# Substitutions in a minibinder against a Pseudoteredinibacter acyl-CoA thioester hydrolase

The target was an acyl-CoA thioester hydrolase from Pseudoteredinibacter.

Target sequence: MLIEHFMPRFCETDALGHINNVSYSAWVEQSRTSLLMNRDVIRFADGFNFVLANVNMDFMAEGYFGQQVSNHSWISELGRSSLSIRTDIFQEQRQLLKARSTLVYFDLQQKKTCPMPDEFRALIENSASYRPD

Starting binder: SEIERGFAGLRRQPPEEQRRILEETLRDVRAQRAAGRGTQPRRIQAGYEEFERTAEALLAELDS

Backbone model:
């Protein structure tokens, strides 16, 4: 599991001091990038990328300016050509959001989905960030 | 207010972090108020005024 901490910026809140819904989407995207680009977990081959196929977000509570945010993220499912990422977002003990993202491994030259390399799958399976449901 | 509650949370951070966030907030809220001059709903204006006033007061407190 990857845990990241940060303070919300003023531009990420509204005039009432609440976190904007758009900000949550940006934080979920950042969590996906942090997981997939983590040098302890993942190597990319040139000419390939993960493409977002689906994201679901449940907004659980209001978030506020001035309080530290904690992003908890992990890989929850690993298929042949796809993986799922969960992201839970908190301020202290209060859960603000839960998200599930599905990404597919994509060959950029052939412009199609392809299987992940076996060594890449093995790195994910042995990672501390892999926590199957 | 939720704005006051947020600044109260900010005060728990190290002074250097407080200053960074307060200076950023002050710059950005002033820009928002300038961009919205003559067109912002009154409730929005009041919220940004509270943000600016509170950030100024806290930054002055850190400098004292």

All structures and outcomes here came from computation, not from experiment.

## Step 1: G9K+T25S

Binder G9, in helix 1, only grazed target G66, while T25, in helix 2, rested against target F10. The pair scored above the starting design and became the running best.

K9 reached target Q67, and S25 hydrogen-bonded to the backbone of target F10. Among other shifts, binder D28 gained a salt bridge to target R9, and binder L10 lost its backbone hydrogen bond to target G66. The smaller serine may have approached the target more easily, though either substitution could have been responsible.

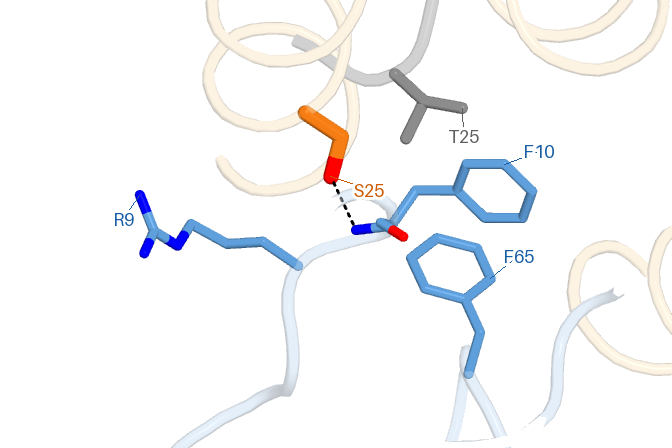
T25S beside target R9, F10 and F65, with the old side chain gray, the new one orange and target residues blue. Dashes in these pictures mark polar contacts in a single prediction; the description keeps to bonds found in a majority of the models.

## Step 2: K9S+G47Y

Binder K9 lay against target Q67, and G47, in helix 3, sat at the edge of target F10 and A15. This variant scored far below the running best and could not be placed reliably on the target. A tyrosine may simply not have fitted where glycine had been.

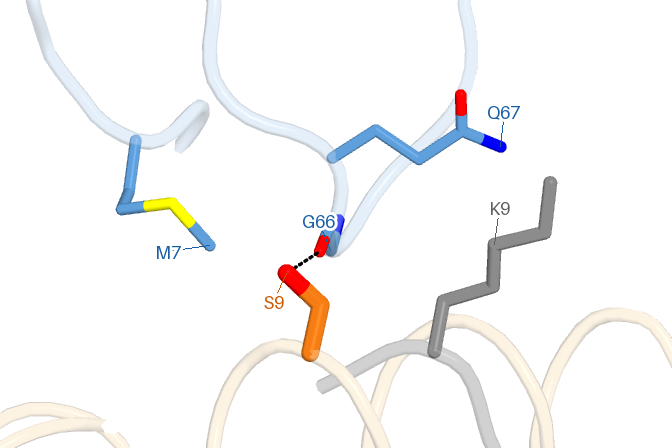
K9S near target M7, G66 and Q67.

## Step 3: K9T+L10M+I44Y

Binder K9, L10 and I44 contacted target Q67, F65 and A15, respectively. With all three replaced, the design scored far below the running best. No dependable complex emerged, so contacts could not show which substitution did the damage.

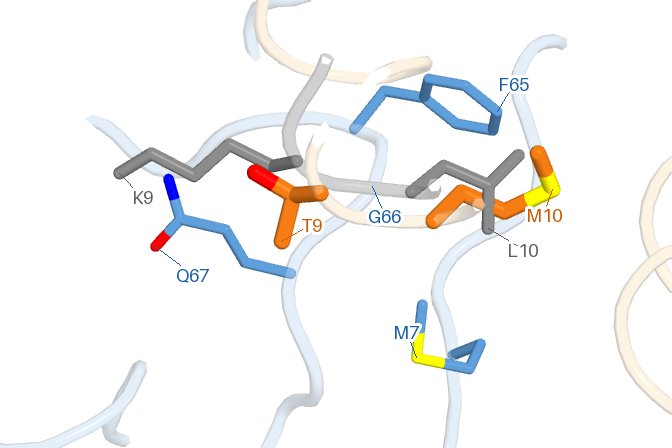
K9T+L10M with target M7, F65, G66 and Q67.

## Step 4: D28N+R43K+F51Q

Binder D28 paired with target R9 and touched C11, R43 brushed target L16, and F51, in helix 3, lay against target F10 and F65. The result scored far below the running best, with no trustworthy binding geometry. Neutralizing the salt bridge and making an aromatic contact polar were both plausible costs.

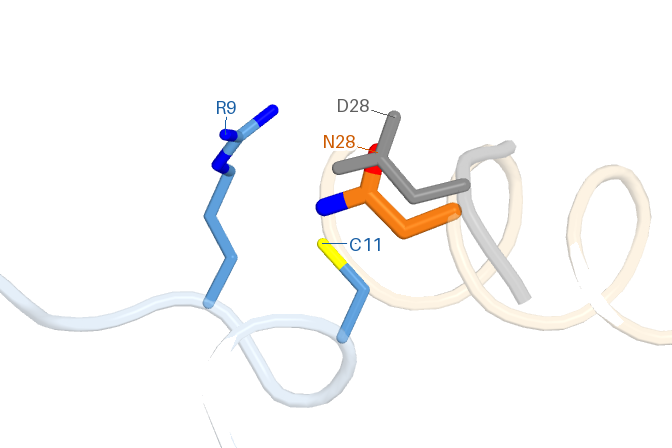
D28N overlaid on the earlier pose, beside target R9 and C11.

## Step 5: E17P+F51Y

Binder E17 made marginal contact with target M7, while F51 bridged target F10 and F65. These substitutions scored far below the running best and left the binder's placement uncertain. Proline might have disturbed helix 2, or the tyrosine hydroxyl might have lacked a partner among the nonpolar rings.

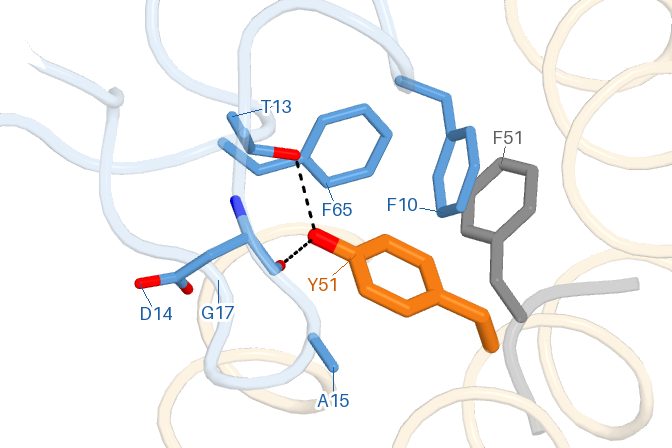
F51Y among target residues including F10, A15 and F65.

## Step 6: I44Y+G47W+F51V

Along binder helix 3, I44 met target A15, G47 skimmed target F10 and A15, and F51 met target F10 and F65. The variant scored far below the running best, and its docking was unreliable. It may have combined crowding near target A15 with a gap where the binder's phenyl ring had been.

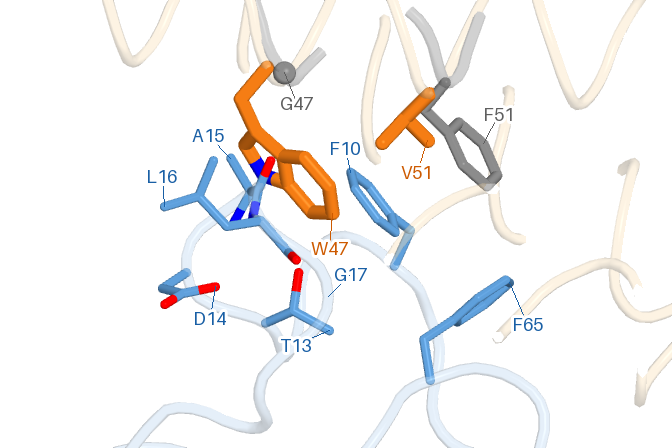
G47W+F51V overlaid on the earlier pose, near target F10, A15, L16 and F65.

## Step 7: D28E+Q32R+Y48F

Binder D28 engaged target R9 and C11, Q32 had no consistent partner, and Y48 covered target F10 and A15. Together the substitutions scored above the running best, and all three were carried forward.

E28 kept the salt bridge and the target C11 contact while also packing along target R9. R32 reached target C11, F48 retained the tyrosine's partners, and binder Q13 and E17 settled against target M7. A longer acid and a less polar ring could each have suited this surface, but their effects were not separated.

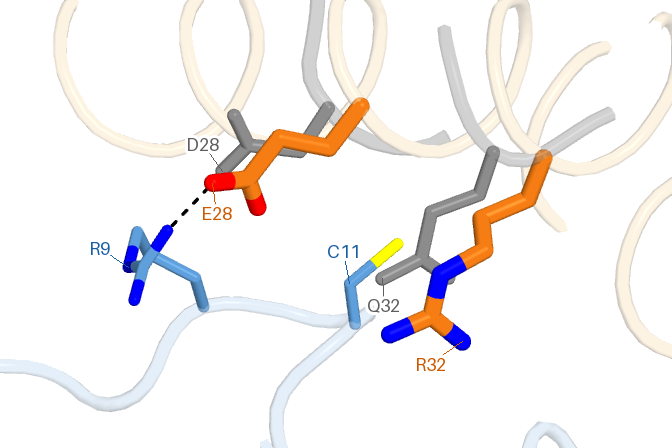
D28E+Q32R beside target R9 and C11.

## Step 8: I3F+S25Y

Binder I3 touched target F10 and L16, and S25 sat against target F10, hydrogen-bonded to its backbone. The two aromatics scored far below the running best, yielding no credible complex. A position so near the target backbone probably had little room for tyrosine, although I3F could also have hurt.

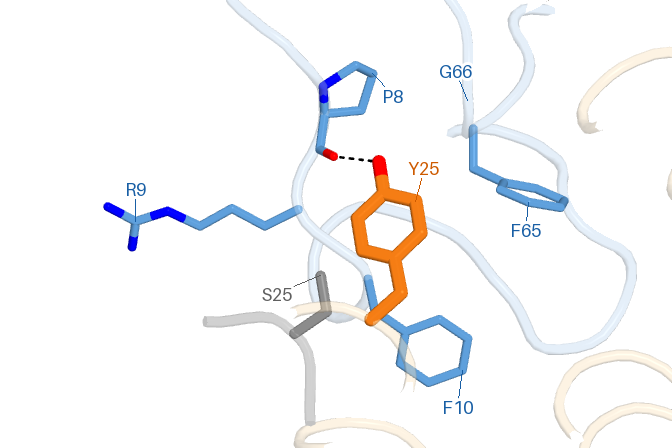
S25Y near target P8, R9, F10, F65 and G66.

## Step 9: L10A+E24A+I44L

In the running best, binder L10 touched target F65 and again made the backbone hydrogen bond to G66. Binder E24 leaned on target R9, and I44 on target A15. This set scored far below the running best and gave no reliable pose. The alanines may have removed useful packing, and leucine may have fitted differently from isoleucine.

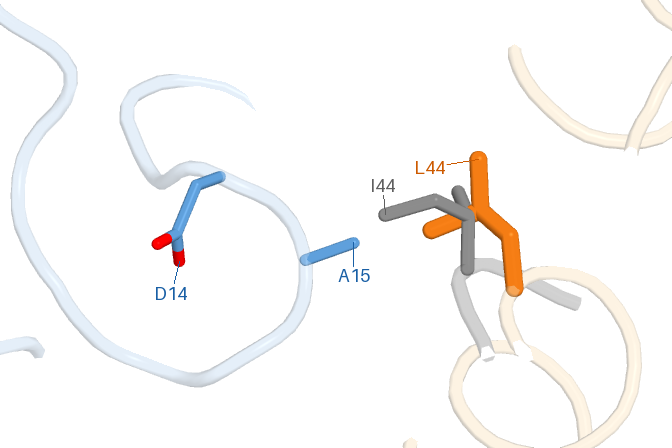
I44L overlaid on the earlier pose, beside target D14 and A15.

## Step 10: R37P+Q40L

Binder R37 and Q40 lay in the loop between helices 2 and 3, neither in steady contact with the target. The variant scored about level with the running best and was not kept. The new residues found no lasting partners either, which probably explained the indifference, although binder V29 lost contact with target F10.

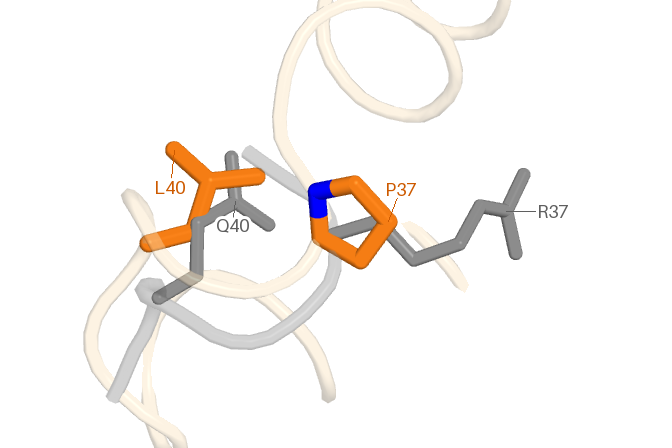
R37P+Q40L, with no target residue close enough to draw.

## Step 11: L10I+F48P+F51W

Binder L10 engaged target F65 and G66, F48 covered target F10 and A15, and F51 spanned target F10 and F65. The design scored far below the running best, with no convincing placement. Proline within helix 3 was a natural suspect because it breaks helical hydrogen bonding, but tryptophan's bulk or isoleucine's branching could have contributed.

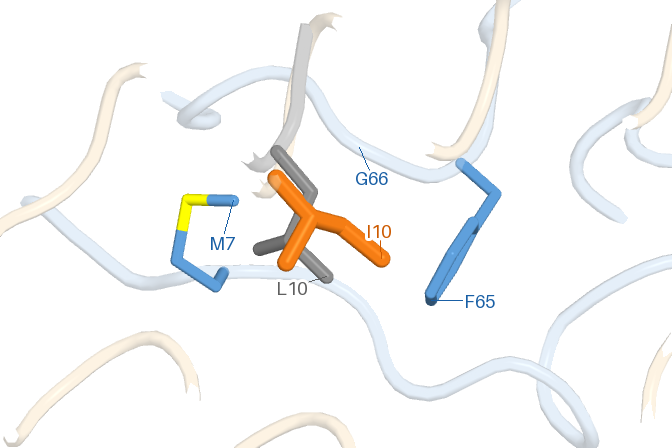
L10I overlaid on the earlier pose, near target M7, F65 and G66.

## Step 12: Q13Y+R37P+T54L

Binder Q13, in the loop after helix 1, touched target M7, whereas R37 and T54 had no stable target contacts. Scoring above the running best, this combination replaced it.

Y13 lay across target M7, Q67 and Q68 and hydrogen-bonded to the Q68 backbone, while P37 and L54 stayed off the interface. Binder F7 gained contact with target F65, I21 traded target F65 for R9, and binder V29 and R32 lost their contacts. Tyrosine, offering both a broad ring and a hydroxyl, was the likeliest contributor, though it was never tested alone.

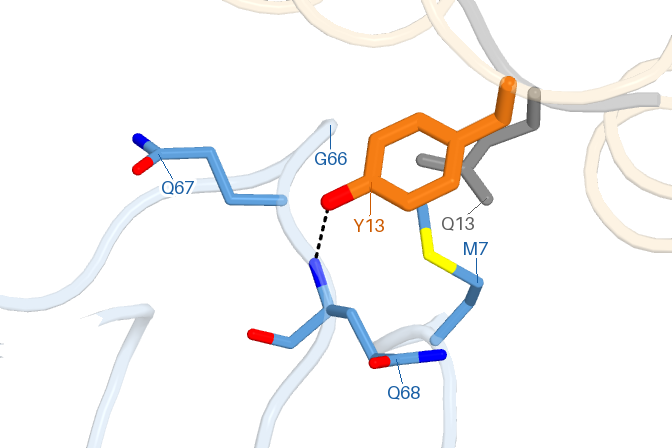
Q13Y with target M7, G66, Q67 and Q68.

## Step 13: K9A+F48V+F51T

Binder K9 rested on target Q67, while F48 and F51 together covered target F10, A15 and F65. The smaller side chains scored far below the running best.

A pose was still predicted. A9 and V48 only grazed the target, and T51 reached target F10 but not F65. Binder E28 gained hydrogen bonds to the backbone of target F10 and C11, while binder L10 lost its bond to target G66. The added polar contacts apparently could not make up for thinner hydrophobic packing.

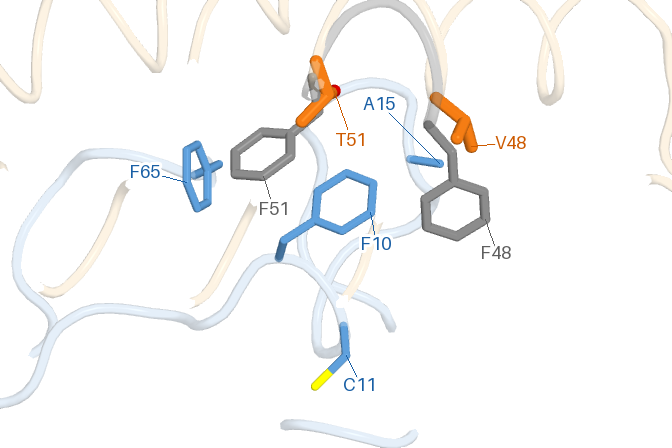
F48V+F51T beside target F10, C11, A15 and F65.

## Step 14: G6F+I21E

Binder G6 lightly touched target F65 and G66, and I21, in helix 2, nestled against target M7, P8 and R9. The pair scored far below the running best, and no arrangement was predicted with confidence. Phenylalanine may have crowded the target loop, or glutamate may have buried a charge against target M7 and P8.

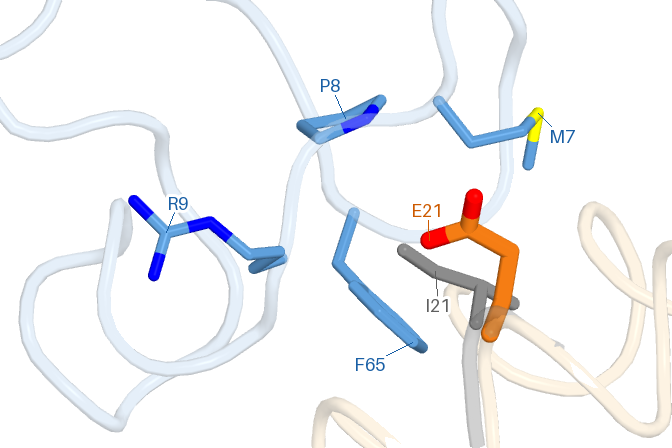
I21E overlaid on the earlier pose, with target M7, P8, R9 and F65.

## Step 15: L10S+Y13F+S25W

Binder L10, Y13 and S25 hydrogen-bonded to the target backbone at G66, Q68 and F10, respectively. Their replacements scored far below the running best, without a dependable pose. Y13F removed a hydroxyl and L10S a hydrophobic side chain, while S25W, like S25Y earlier, probably overfilled a tight spot.

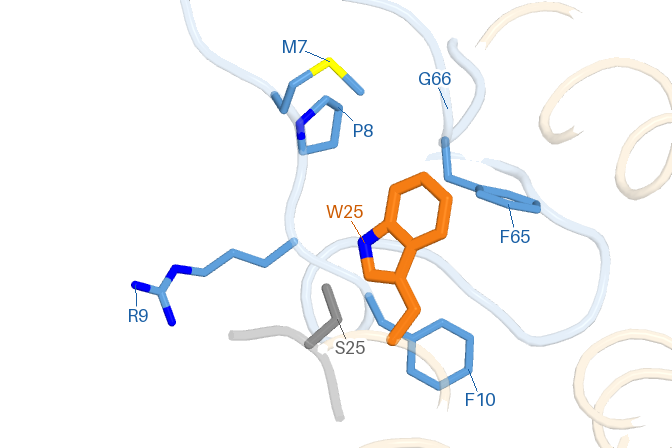
S25W among target residues including R9, F10 and F65.

## Step 16: I3L+K9L+F51V

Binder I3 contacted target F10 and L16, K9 target Q67, and F51 target F10 and F65. The variant scored far below the running best, and its position on the target was unresolved. Losing the F51 ring was a plausible cause, since every replacement there had fared badly, though always alongside other substitutions.

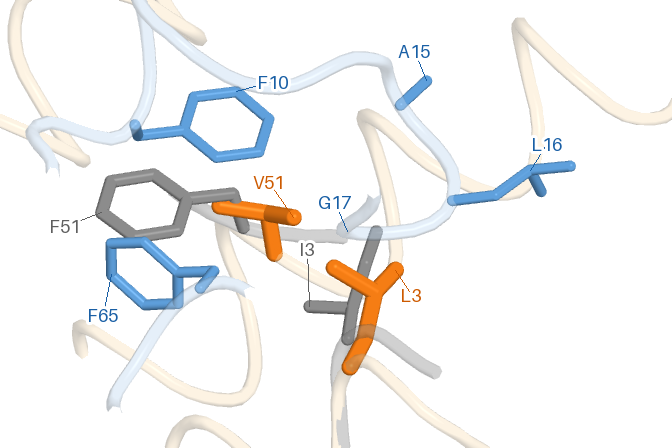
I3L+F51V overlaid on the earlier pose, near target F10, L16 and F65.

## Step 17: L10F+E28W

Binder L10 shared a backbone hydrogen bond with target G66, and E28 touched target C11 and formed the salt bridge to R9. This pair scored below the running best and was dropped.

The binder's new F10 kept the hydrogen bond and packed against target M7 and G66. W28 lay against target F10 and C11, and binder V29 regained target F10. The lost charge pair may have outweighed this extra packing.

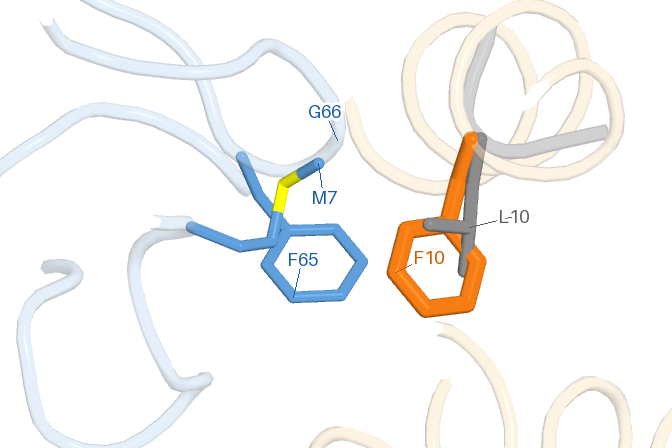
Binder L10F beside target M7, F65 and G66.

## The final design and what the predictions favored

The overall best came from step 12 and carried G9K+Q13Y+T25S+D28E+Q32R+R37P+Y48F+T54L. It scored far above the start, with a confidently predicted interface.

Final binder: SEIERGFAKLRRYPPEEQRRILEESLREVRARRAAGPGTQPRRIQAGFEEFERLAEALLAELDS

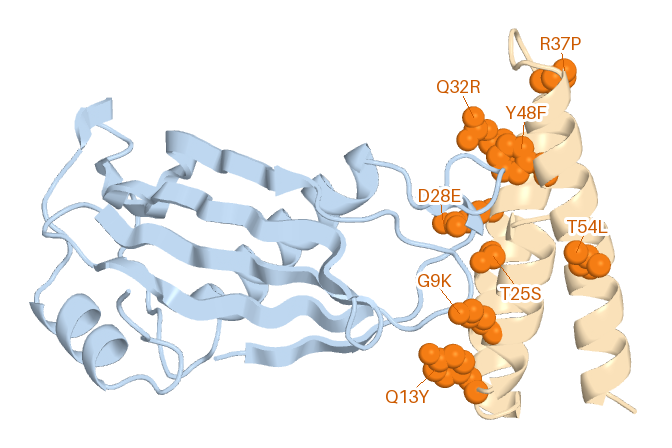
The final complex, with the target pale blue, the binder pale orange and side chains that differ from the start as orange spheres.

The predictions favored hydrophobic cover over target F10, A15, L16 and F65, supplied by binder F48 and F51 with I3, F7 and I44 around them. Binder I21 extended that cover to target M7, P8 and R9.

Around this patch, they favored a small hydroxyl side chain at binder position 25 for the target F10 backbone, an acid at 28 for target R9, and tyrosine at 13 for target M7, Q67 and Q68. Binder K9 against target Q67, the L10 backbone bond to target G66 and the R12 salt bridge to target E92 also persisted in the best design.

The changes to avoid appeared to be large aromatics at binder positions 6, 25, 44 and 47, an acid at 21, loss of the charge at 28, loss of the ring at 48, and replacement of F51. Loop positions 37 and 40 tolerated change. Because every step combined substitutions, these single-position preferences remained inferences.